Biochemist: The target is the serine-protein kinase RsbW: MACETIKMEITTNPDYVSIIRLTASGIANKMGFPIDDIEDIKVAVSEACTNAIKHSKDDMFNIVFNILDNAINIEIQDNGKGYDVSSISTPDLENPKESGLGLFIIKTLMDDVDIESEHNQGTKIKMTKYLGVDI

The starting antibody Fv is: VH: EVQLVQSGAEVKKPGSSVKVSCKASGGTAEYIITSWVRQAPGQGLEWMGAILVQPGRANYAQKFQGRVTITADESTSTAYMELSSLRSEDTAVYYCARLSDEYVPLAYWGQGTLVTVSS VL: NFMLTQPHSVSESPGKTVTISCTRSSGSILSNAVQWYQQRPGSAPTTVIYEYSKRPSGVPDRFSGSIDSSSNSASLTISGLKTEDEADYYCQSDEPNGPIIIFGGGTKLTVL

Structure prediction before any mutation:
């Protein structure tokens, strides 16, 4: 299958989440997603970016839009803290955010979600919305 | 900070439906997620489903798929759970629960609604 | 789907320490955060631990949470037991691939 890719490297500034959301909306609209699906994608992307910015160690994080014939796949990679739950008994200044109800929102809105997180390797969220035949 | 008030207890016959309401007051969370959890007498907690109020997406536990409908009315800050084709084993206390502003899962719980299904 | 297994009941004396286990049947306990709820008789549950070990505001620090990866389990520990701690305790986690919440079977804590 042919795959078109748009890559963004963005500063960890919350002000740029709106630009990323508009990019996702534009791609989804061009692909022919229904309005409700476009809104789902926008909310999921916003949540994932907000989490990446909040937990990043680095001044930058990465977004990849993979445009497939029947799906949009979005990968958001922070280069931040990640977490190692085996050390939870010690006090920690940061909250692991890839779990909890923020992730529940992403999983509710997208069709497929994969999360990879390791301590000091950051977190990658991969989310997919399929272009349905019947809405 | 957030208070959840549920509708009153109900007695139902088998085969009928029940609709329980959960009205919220307070809170300013960007996302509103309301879960429904039931507890049969002497039994544990059982998650039934949840709704993300905007955009109105609901998800259900497989056990209840096809019998439960979770909806929300944003204008009245009220969520609803409707369970159809009631059986005697559906006798339980039904709770609504909600995410807090600090992302504590199921931080606020309603007082519970007893639904009794008896022939 | 996976199950979360808790002991059916535990008991301990006031002032002592009790630990309640929550063992995940498949997949890693580390894959999805674990919460703990306290339910006193006749009352709705309240959250005492979230994200394995964090306490909501107002929960005393004698409540703590931990993980044992080798047994694929999470634990709730209550030190300095008080009679008001007598309640049912539930662990909870999420299914990895969907927005599904899973509860453990519950543990009745008796404070003798």
């Amino acid at each position: 299958m042919a795959c078109e890719t748009i890559k963004m490297e963005i500063t960890t500034n919350p002000d740029y989440v709106s630009i990323i959301r508009l990019t996702a909306s534009g791609i989804a609209n061009k692909m022919g997603f229904p309005i409700d699906d476009i809104e789902d994608i926008k909310v999921a992307v916003s949540e994932a970016c907000t989490n990446a910015i909040k937990h990043s160690k680095d001044d930058m994080f990465n977004i990849v839009f993979n445009i497939l014939d029947n799906a949009i796949n979005i990968e958001i990679q922070d280069n931040g803290k990640g977490y190692d739950v085996s050390s939870i008994s010690t006090p920690d200044l940061e909250n692991p955010k890839e779990s909890g109800l923020g992730l529940f929102i992403i999983k509710t809105l997208m069709d497929d979600v994969d999360i990879e997180s390791e301590h000091n390797q950051g977190t990658k969220i991969k989310m997919t919305k399929y272009l349905g035949v019947d809405i | 900070e957030v208070q959840l008030v549920q509708s009153g207890a109900e007695v139902k016959k088998p085969g009928s439906s029940v609709k329980v309401s959960c009205k919220a007051s307070g809170g300013t969370a960007e996302y509103i997620i309301t879960s429904w959890v039931r507890q049969a007498p002497g039994q544990g907690l059982e998650w039934m489903g949840a709704i993300l109020v905007q955009p109105g997406r609901a998800n259900y536990a497989q056990k209840f798929q096809g019998r439960v409908t979770i909806t929300a009315d944003e204008s009245t800050s009220t969520a609803y759970m409707e369970l159809s084709s009631l059986r005697s084993e559906d006798t339980a206390v039904y709770y609504c629960a909600r995410l807090s502003d600090e992302y504590v899962p199921l931080a606020y719980w309603g007082q519970g609604t007893l639904v009794t299904v008896s022939s | 789907n996976f199950m979360l297994t808790q002991p059916h009941s535990v008991s301990e004396s006031p002032g002592k320490t009790v630990t309640i286990s929550c063992t995940r049947s498949s997949g890693s306990i580390l894959s999805n955060a674990v919460q703990w709820y306290q339910q006193r008789p006749g009352s709705a549950p309240t959250t005492v631990i979230y994200e394995y070990s964090k306490r909501p505001s107002g929960v005393p620090d004698r409540f703590s949470g931990s993980i044992d990866s080798s047994s694929n389990s999470a634990s709730l520990t209550i030190s300095g037991l008080k009679t008001e701690d007598e309640a049912d305790y539930y662990c909870q986690s999420d299914e990895p691939n969907g927005p599904i919440i899973i509860f453990g079977g519950g543990t009745k804590l008796t404070v003798l």

Structural biologist: All structures and binding outcomes here are predictions, untested by experiment.

Biochemist: Number each chain sequentially, with H: for heavy, L: for light and no prefix for RsbW. Which binds more strongly, L:K54W or the starting design?

Structural biologist: The starting design is predicted stronger and remains the incumbent. In CDR-L2, L:K54 grazes N95 and P96. Tryptophan trades charge for bulk, but the variant has no reliable pose, so contacts cannot explain the drop.

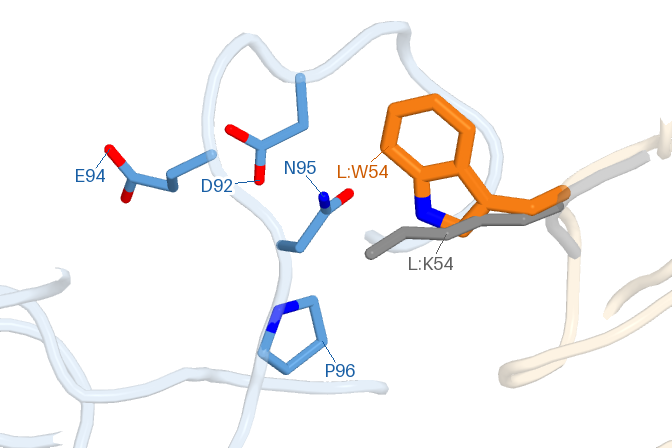
L:K54W overlaid on the earlier pose near D92, E94, N95 and P96, with the old side chain gray, the new orange and target residues blue. In every panel, a dashed line is a polar contact in that particular model; the text counts only contacts that most of the models share.

Biochemist: Is L:E51D with L:I100L tighter or looser than the incumbent?

Structural biologist: Neither; predicted affinity is similar, so the incumbent stays. In CDR-L2, L:E51 brushes N95, P96, K97 and S99, while the shorter aspartate reaches only K97. The CDR-L3 swap loses a faint touch on F104, and H:R57 nears the like-charged K129.

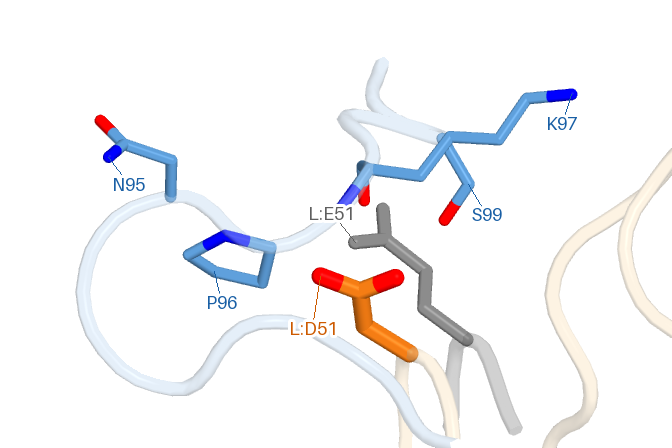
L:E51D beside N95, P96, K97 and S99.

Biochemist: Would H:P55I with L:P99D leave binding unaffected?

Structural biologist: Essentially yes, as modelled, and neither is kept. In CDR-H2, isoleucine packs against L109 as proline did. In CDR-L3, aspartate gives up proline's packing against F104, K107 and T108. The pose shifts: H:Y31 leaves V43 and L:E95 loses its bond to K107, but L:I100 settles against F104 and H:R57 against T108, near K129, which may compensate.

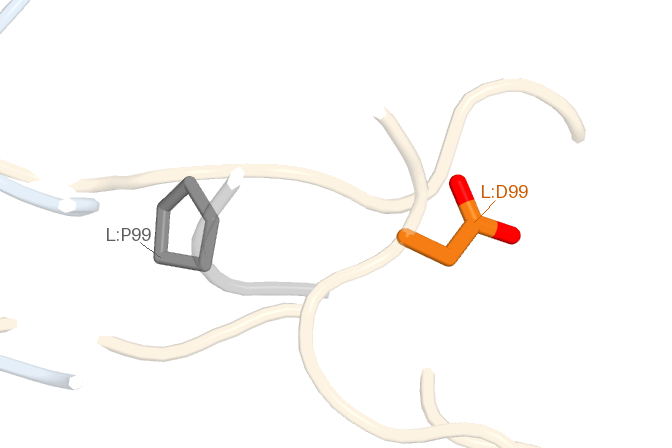
L:P99D, with the old binder overlaid on the new pose.

Biochemist: Where does L:N32Q with L:A33L rank?

Structural biologist: Level in predicted binding, so the incumbent holds. In CDR-L1, glutamine turns a light touch on K107 into a hydrogen bond, and leucine grazes G100 where alanine grazed S99. Possibly offsetting that, L:P96 loses its backbone bond to K107 and H:Y31 leaves V43.

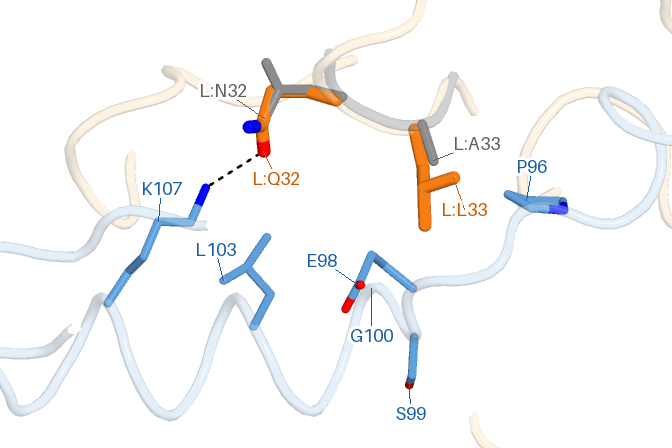
L:N32Q and L:A33L near S99, G100 and K107, with the old binder overlaid on the new pose.

Biochemist: Which is stronger, the incumbent or L:L30D with L:P96L?

Structural biologist: They are computed to be about equivalent, so we keep the incumbent. Aspartate in CDR-L1 loses leucine's hydrophobic contact with V85. The new CDR-L3 leucine retains the backbone bond to K107 and adds packing against I115. The pose shifts, and H:Y31 hydrogen-bonds to E47.

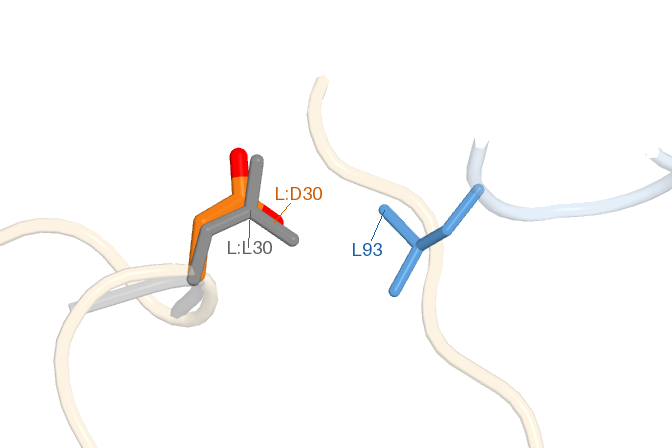
L:L30D near L93, with the old binder overlaid on the new pose.

Biochemist: Does H:L52W with H:P105L bind tighter or looser?

Structural biologist: Looser, by prediction, so both are dropped. In CDR-H2, H:L52 rests against I105 and L109, while H:P105 in CDR-H3 has no stable contact. Tryptophan might crowd that helical surface, but without a reliable pose or separate swaps, the cause is uncertain.

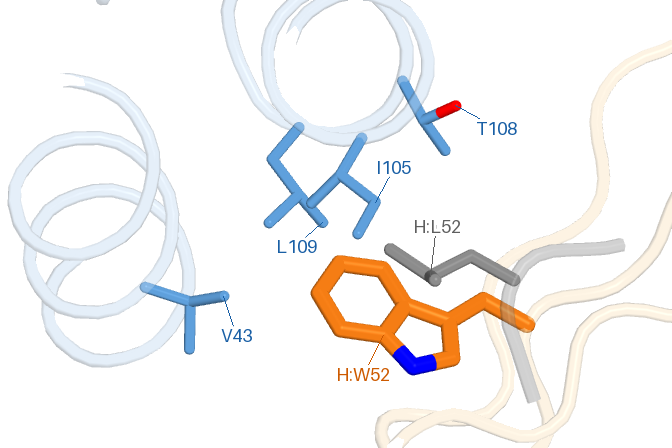
H:L52W beside V43, I105, T108 and L109.

Biochemist: Is binding unchanged by L:A33Y with L:E95D?

Structural biologist: Yes, little change is expected, and the incumbent stands. Tyrosine in CDR-L1 packs against K97, where alanine only brushed S99. In CDR-L3, the backbone hydrogen bond to K107 fades to a light touch. Gain and loss may cancel.

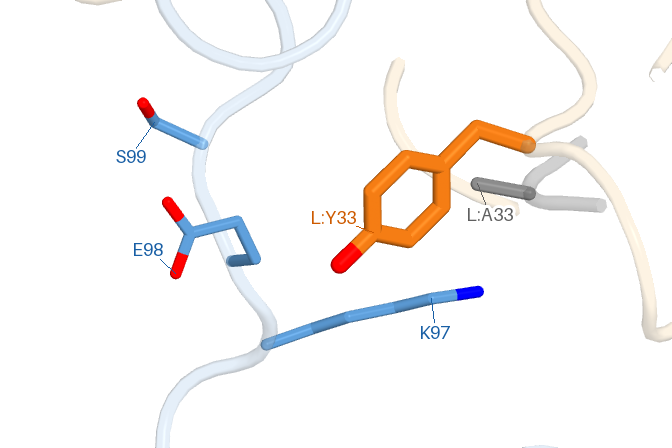
L:A33Y beside K97, E98 and S99.

Biochemist: How should H:P105E rank?

Structural biologist: Far above the incumbent in predicted binding, and it takes over. Neither proline nor glutamate holds a steady target contact here. Instead the pose shifts, and neighboring H:V104 packs against G100 and F104. Removing proline's backbone constraint may let CDR-H3 fit better, apparently outweighing H:L52 leaving I105 and H:E30 approaching the like-charged E47. Step 6 also removed this proline and fared worse, so either glutamate itself matters or H:L52W masked the benefit.

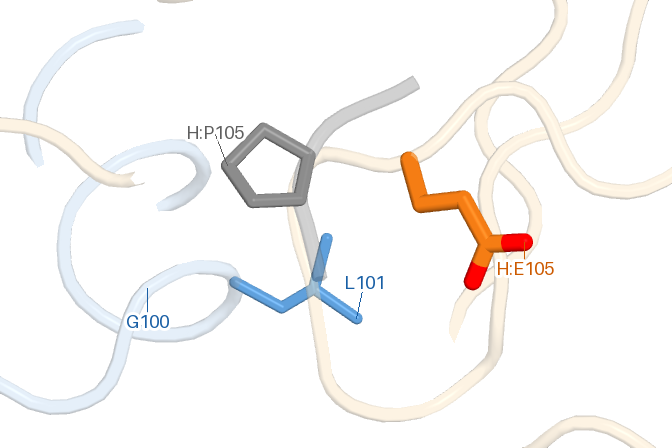
H:P105E near G100 and L101.

Biochemist: Which binds more strongly, this new incumbent or its variant with L:L30T and L:E51Q?

Structural biologist: Neither, in the predictions, so the swaps are set aside. L:L30 now only skims D84, P96 and K97; with threonine, its backbone hydrogen-bonds to that of K97. Glutamine exchanges a touch on K97 for a bond to the S99 backbone. Extra hydrogen bonds may merely replace bonds to water.

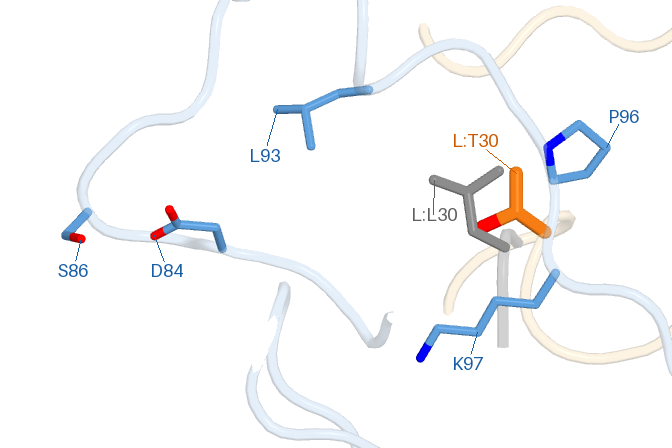
L:L30T near D84, P96 and K97.

Biochemist: Tighter or looser with H:P55L and H:A58P?

Structural biologist: Predicted tighter, and both CDR-H2 swaps join the incumbent. Leucine keeps proline's contact with L109 and also reaches V43, bridging hydrophobic side chains on the target's helices. Position H:58 has no steady contact before or after, and L:P96 loses its bond to K107. The added reach is a plausible cause, since isoleucine in step 3 packed only against L109, but H:P58 could contribute by stiffening the loop.

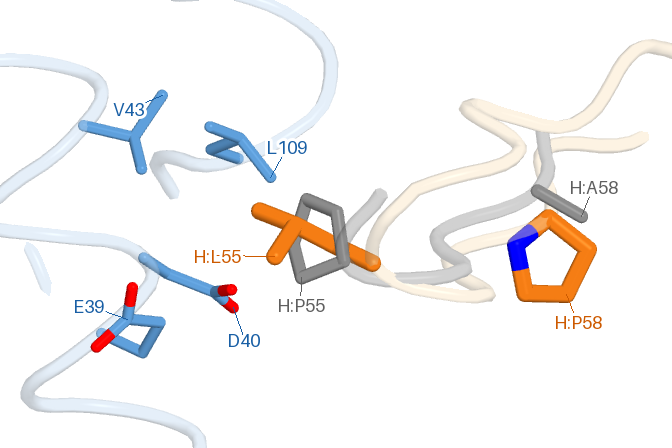
H:P55L and H:A58P with E39, D40, V43 and L109.

Biochemist: Would L:Y52F with L:D94E leave binding as it is?

Structural biologist: Essentially yes, by computation, so neither carries forward. Phenylalanine in CDR-L2 packs against L93, where tyrosine had no lasting contact. In CDR-L3, glutamate preserves aspartate's salt bridge to K107, and L:P96 regains its backbone bond there, without evident benefit.

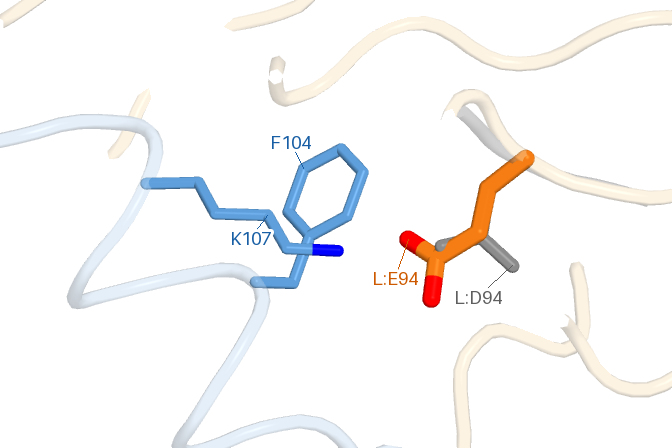
L:D94E beside F104 and K107.

Biochemist: Where would you place L:G98E with L:I101F?

Structural biologist: Level in modelled binding, leaving the incumbent in place. Both sit in CDR-L3. Glutamate grazes K107 as glycine did, and phenylalanine, like isoleucine, packs against F104. Nearby, L:N97 gains packing against V113 and a hydrogen bond to the I115 backbone.

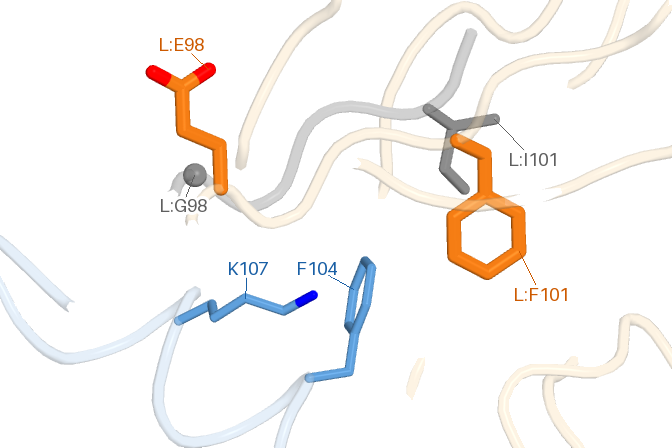
L:I101F and L:G98E beside F104 and K107.

Biochemist: Which is stronger, L:S53T with L:G98K or the incumbent?

Structural biologist: The variant is predicted stronger and becomes the incumbent. Neither serine nor threonine at L:53 in CDR-L2 steadily touches the target, and lysine, like glycine, only brushes K107. L:N97 gains packing against V113, but it did that in step 12 without an improvement. The contacts don't explain this gain, and neither swap can take sole credit.

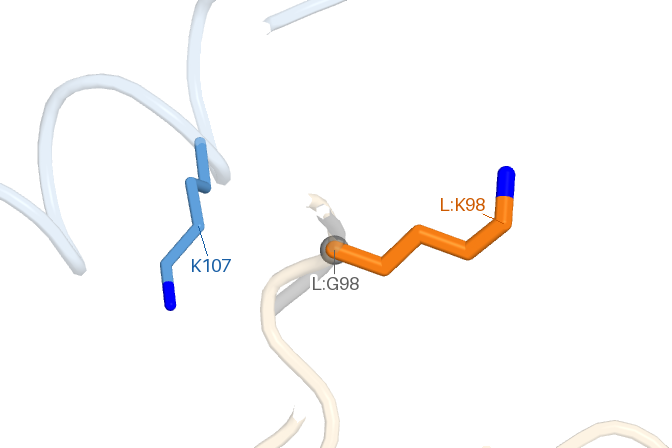
L:G98K beside K107.

Biochemist: Is L:K54R with L:D94E tighter or looser?

Structural biologist: Neither; expected affinity is about the same, and the incumbent stays. Both swaps conserve charge. Position L:54 has no stable contact with either side chain, and either acid at L:94 pairs with K107. Again L:P96 recovers its backbone bond to K107.

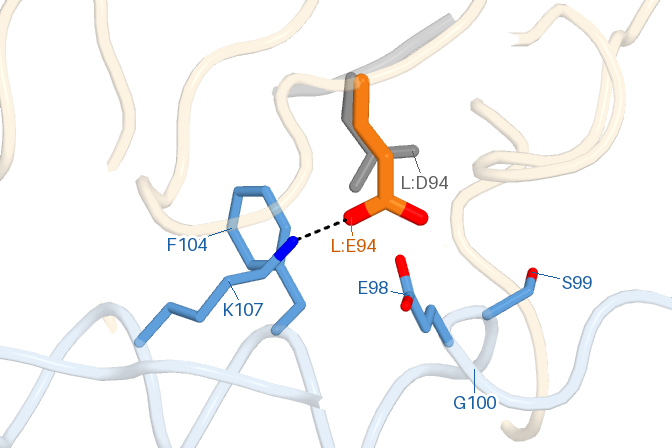
L:D94E with S99, G100, F104 and K107.

Biochemist: Is it true that H:L52G with L:S28P leaves binding unaffected?

Structural biologist: No, predicted binding drops sharply, and both are rejected. Glycine removes the side chain that lay against L109. Elsewhere in CDR-H2, H:L55 leaves V43, and H:R57 loses its packing and hydrogen bond with D36. H:E30 approaches E47, while L:N97 gains a bond to the I115 backbone. Position L:28 in CDR-L1 has no steady contact either way. I suspect glycine loosens CDR-H2, though the proline's effect isn't separated out.

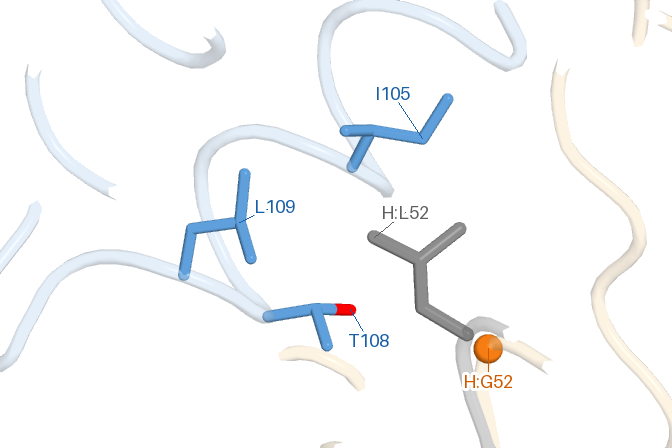
H:L52G beside I105, T108 and L109.

Biochemist: Which design is best overall?

Structural biologist: The one carrying H:P55L, H:A58P, H:P105E, L:S53T and L:G98K. It has a confidently modelled interface and is predicted to bind far better than the start.

Its sequence is: VH: EVQLVQSGAEVKKPGSSVKVSCKASGGTAEYIITSWVRQAPGQGLEWMGAILVQLGRPNYAQKFQGRVTITADESTSTAYMELSSLRSEDTAVYYCARLSDEYVELAYWGQGTLVTVSS VL: NFMLTQPHSVSESPGKTVTISCTRSSGSILSNAVQWYQQRPGSAPTTVIYEYTKRPSGVPDRFSGSIDSSSNSASLTISGLKTEDEADYYCQSDEPNKPIIIFGGGTKLTVL

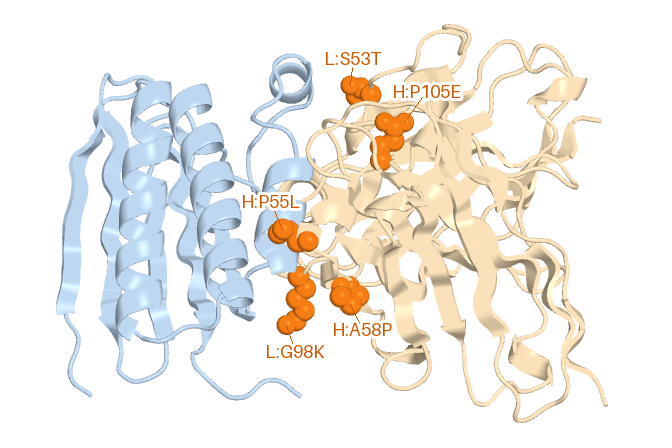
The final complex, with the target pale blue, the binder pale orange and side chains that differ from the start as orange spheres.

Biochemist: So what does RsbW want from a binder?

Structural biologist: The predictions favor hydrophobic cover for its helices. F104 is central, met by H:I33, H:L99, H:V104, L:P99 and L:I101, with the first two also covering L101. H:Y31 spans V43 and I105, H:L52 rests against L109, and H:L55 reaches E39, V43 and L109.

Around that patch they favor complementary charges: H:R57 against D36 and D40, and either acid at L:94 against K107. Backbone hydrogen bonds link H:E102 to L101 and L:E95 to K107. Positions with little direct contact matter too: glutamate at H:105 is strongly favored over proline, and L:T53 with L:K98 is favored as a pair, as is H:P58 with H:L55.

They argue for keeping a medium-sized hydrophobic residue at H:52, since variants with glycine or tryptophan both lost ground, though each carried another swap. They also disfavor tryptophan at L:54, and offer little reward for extra light-chain contacts along L93 to S99.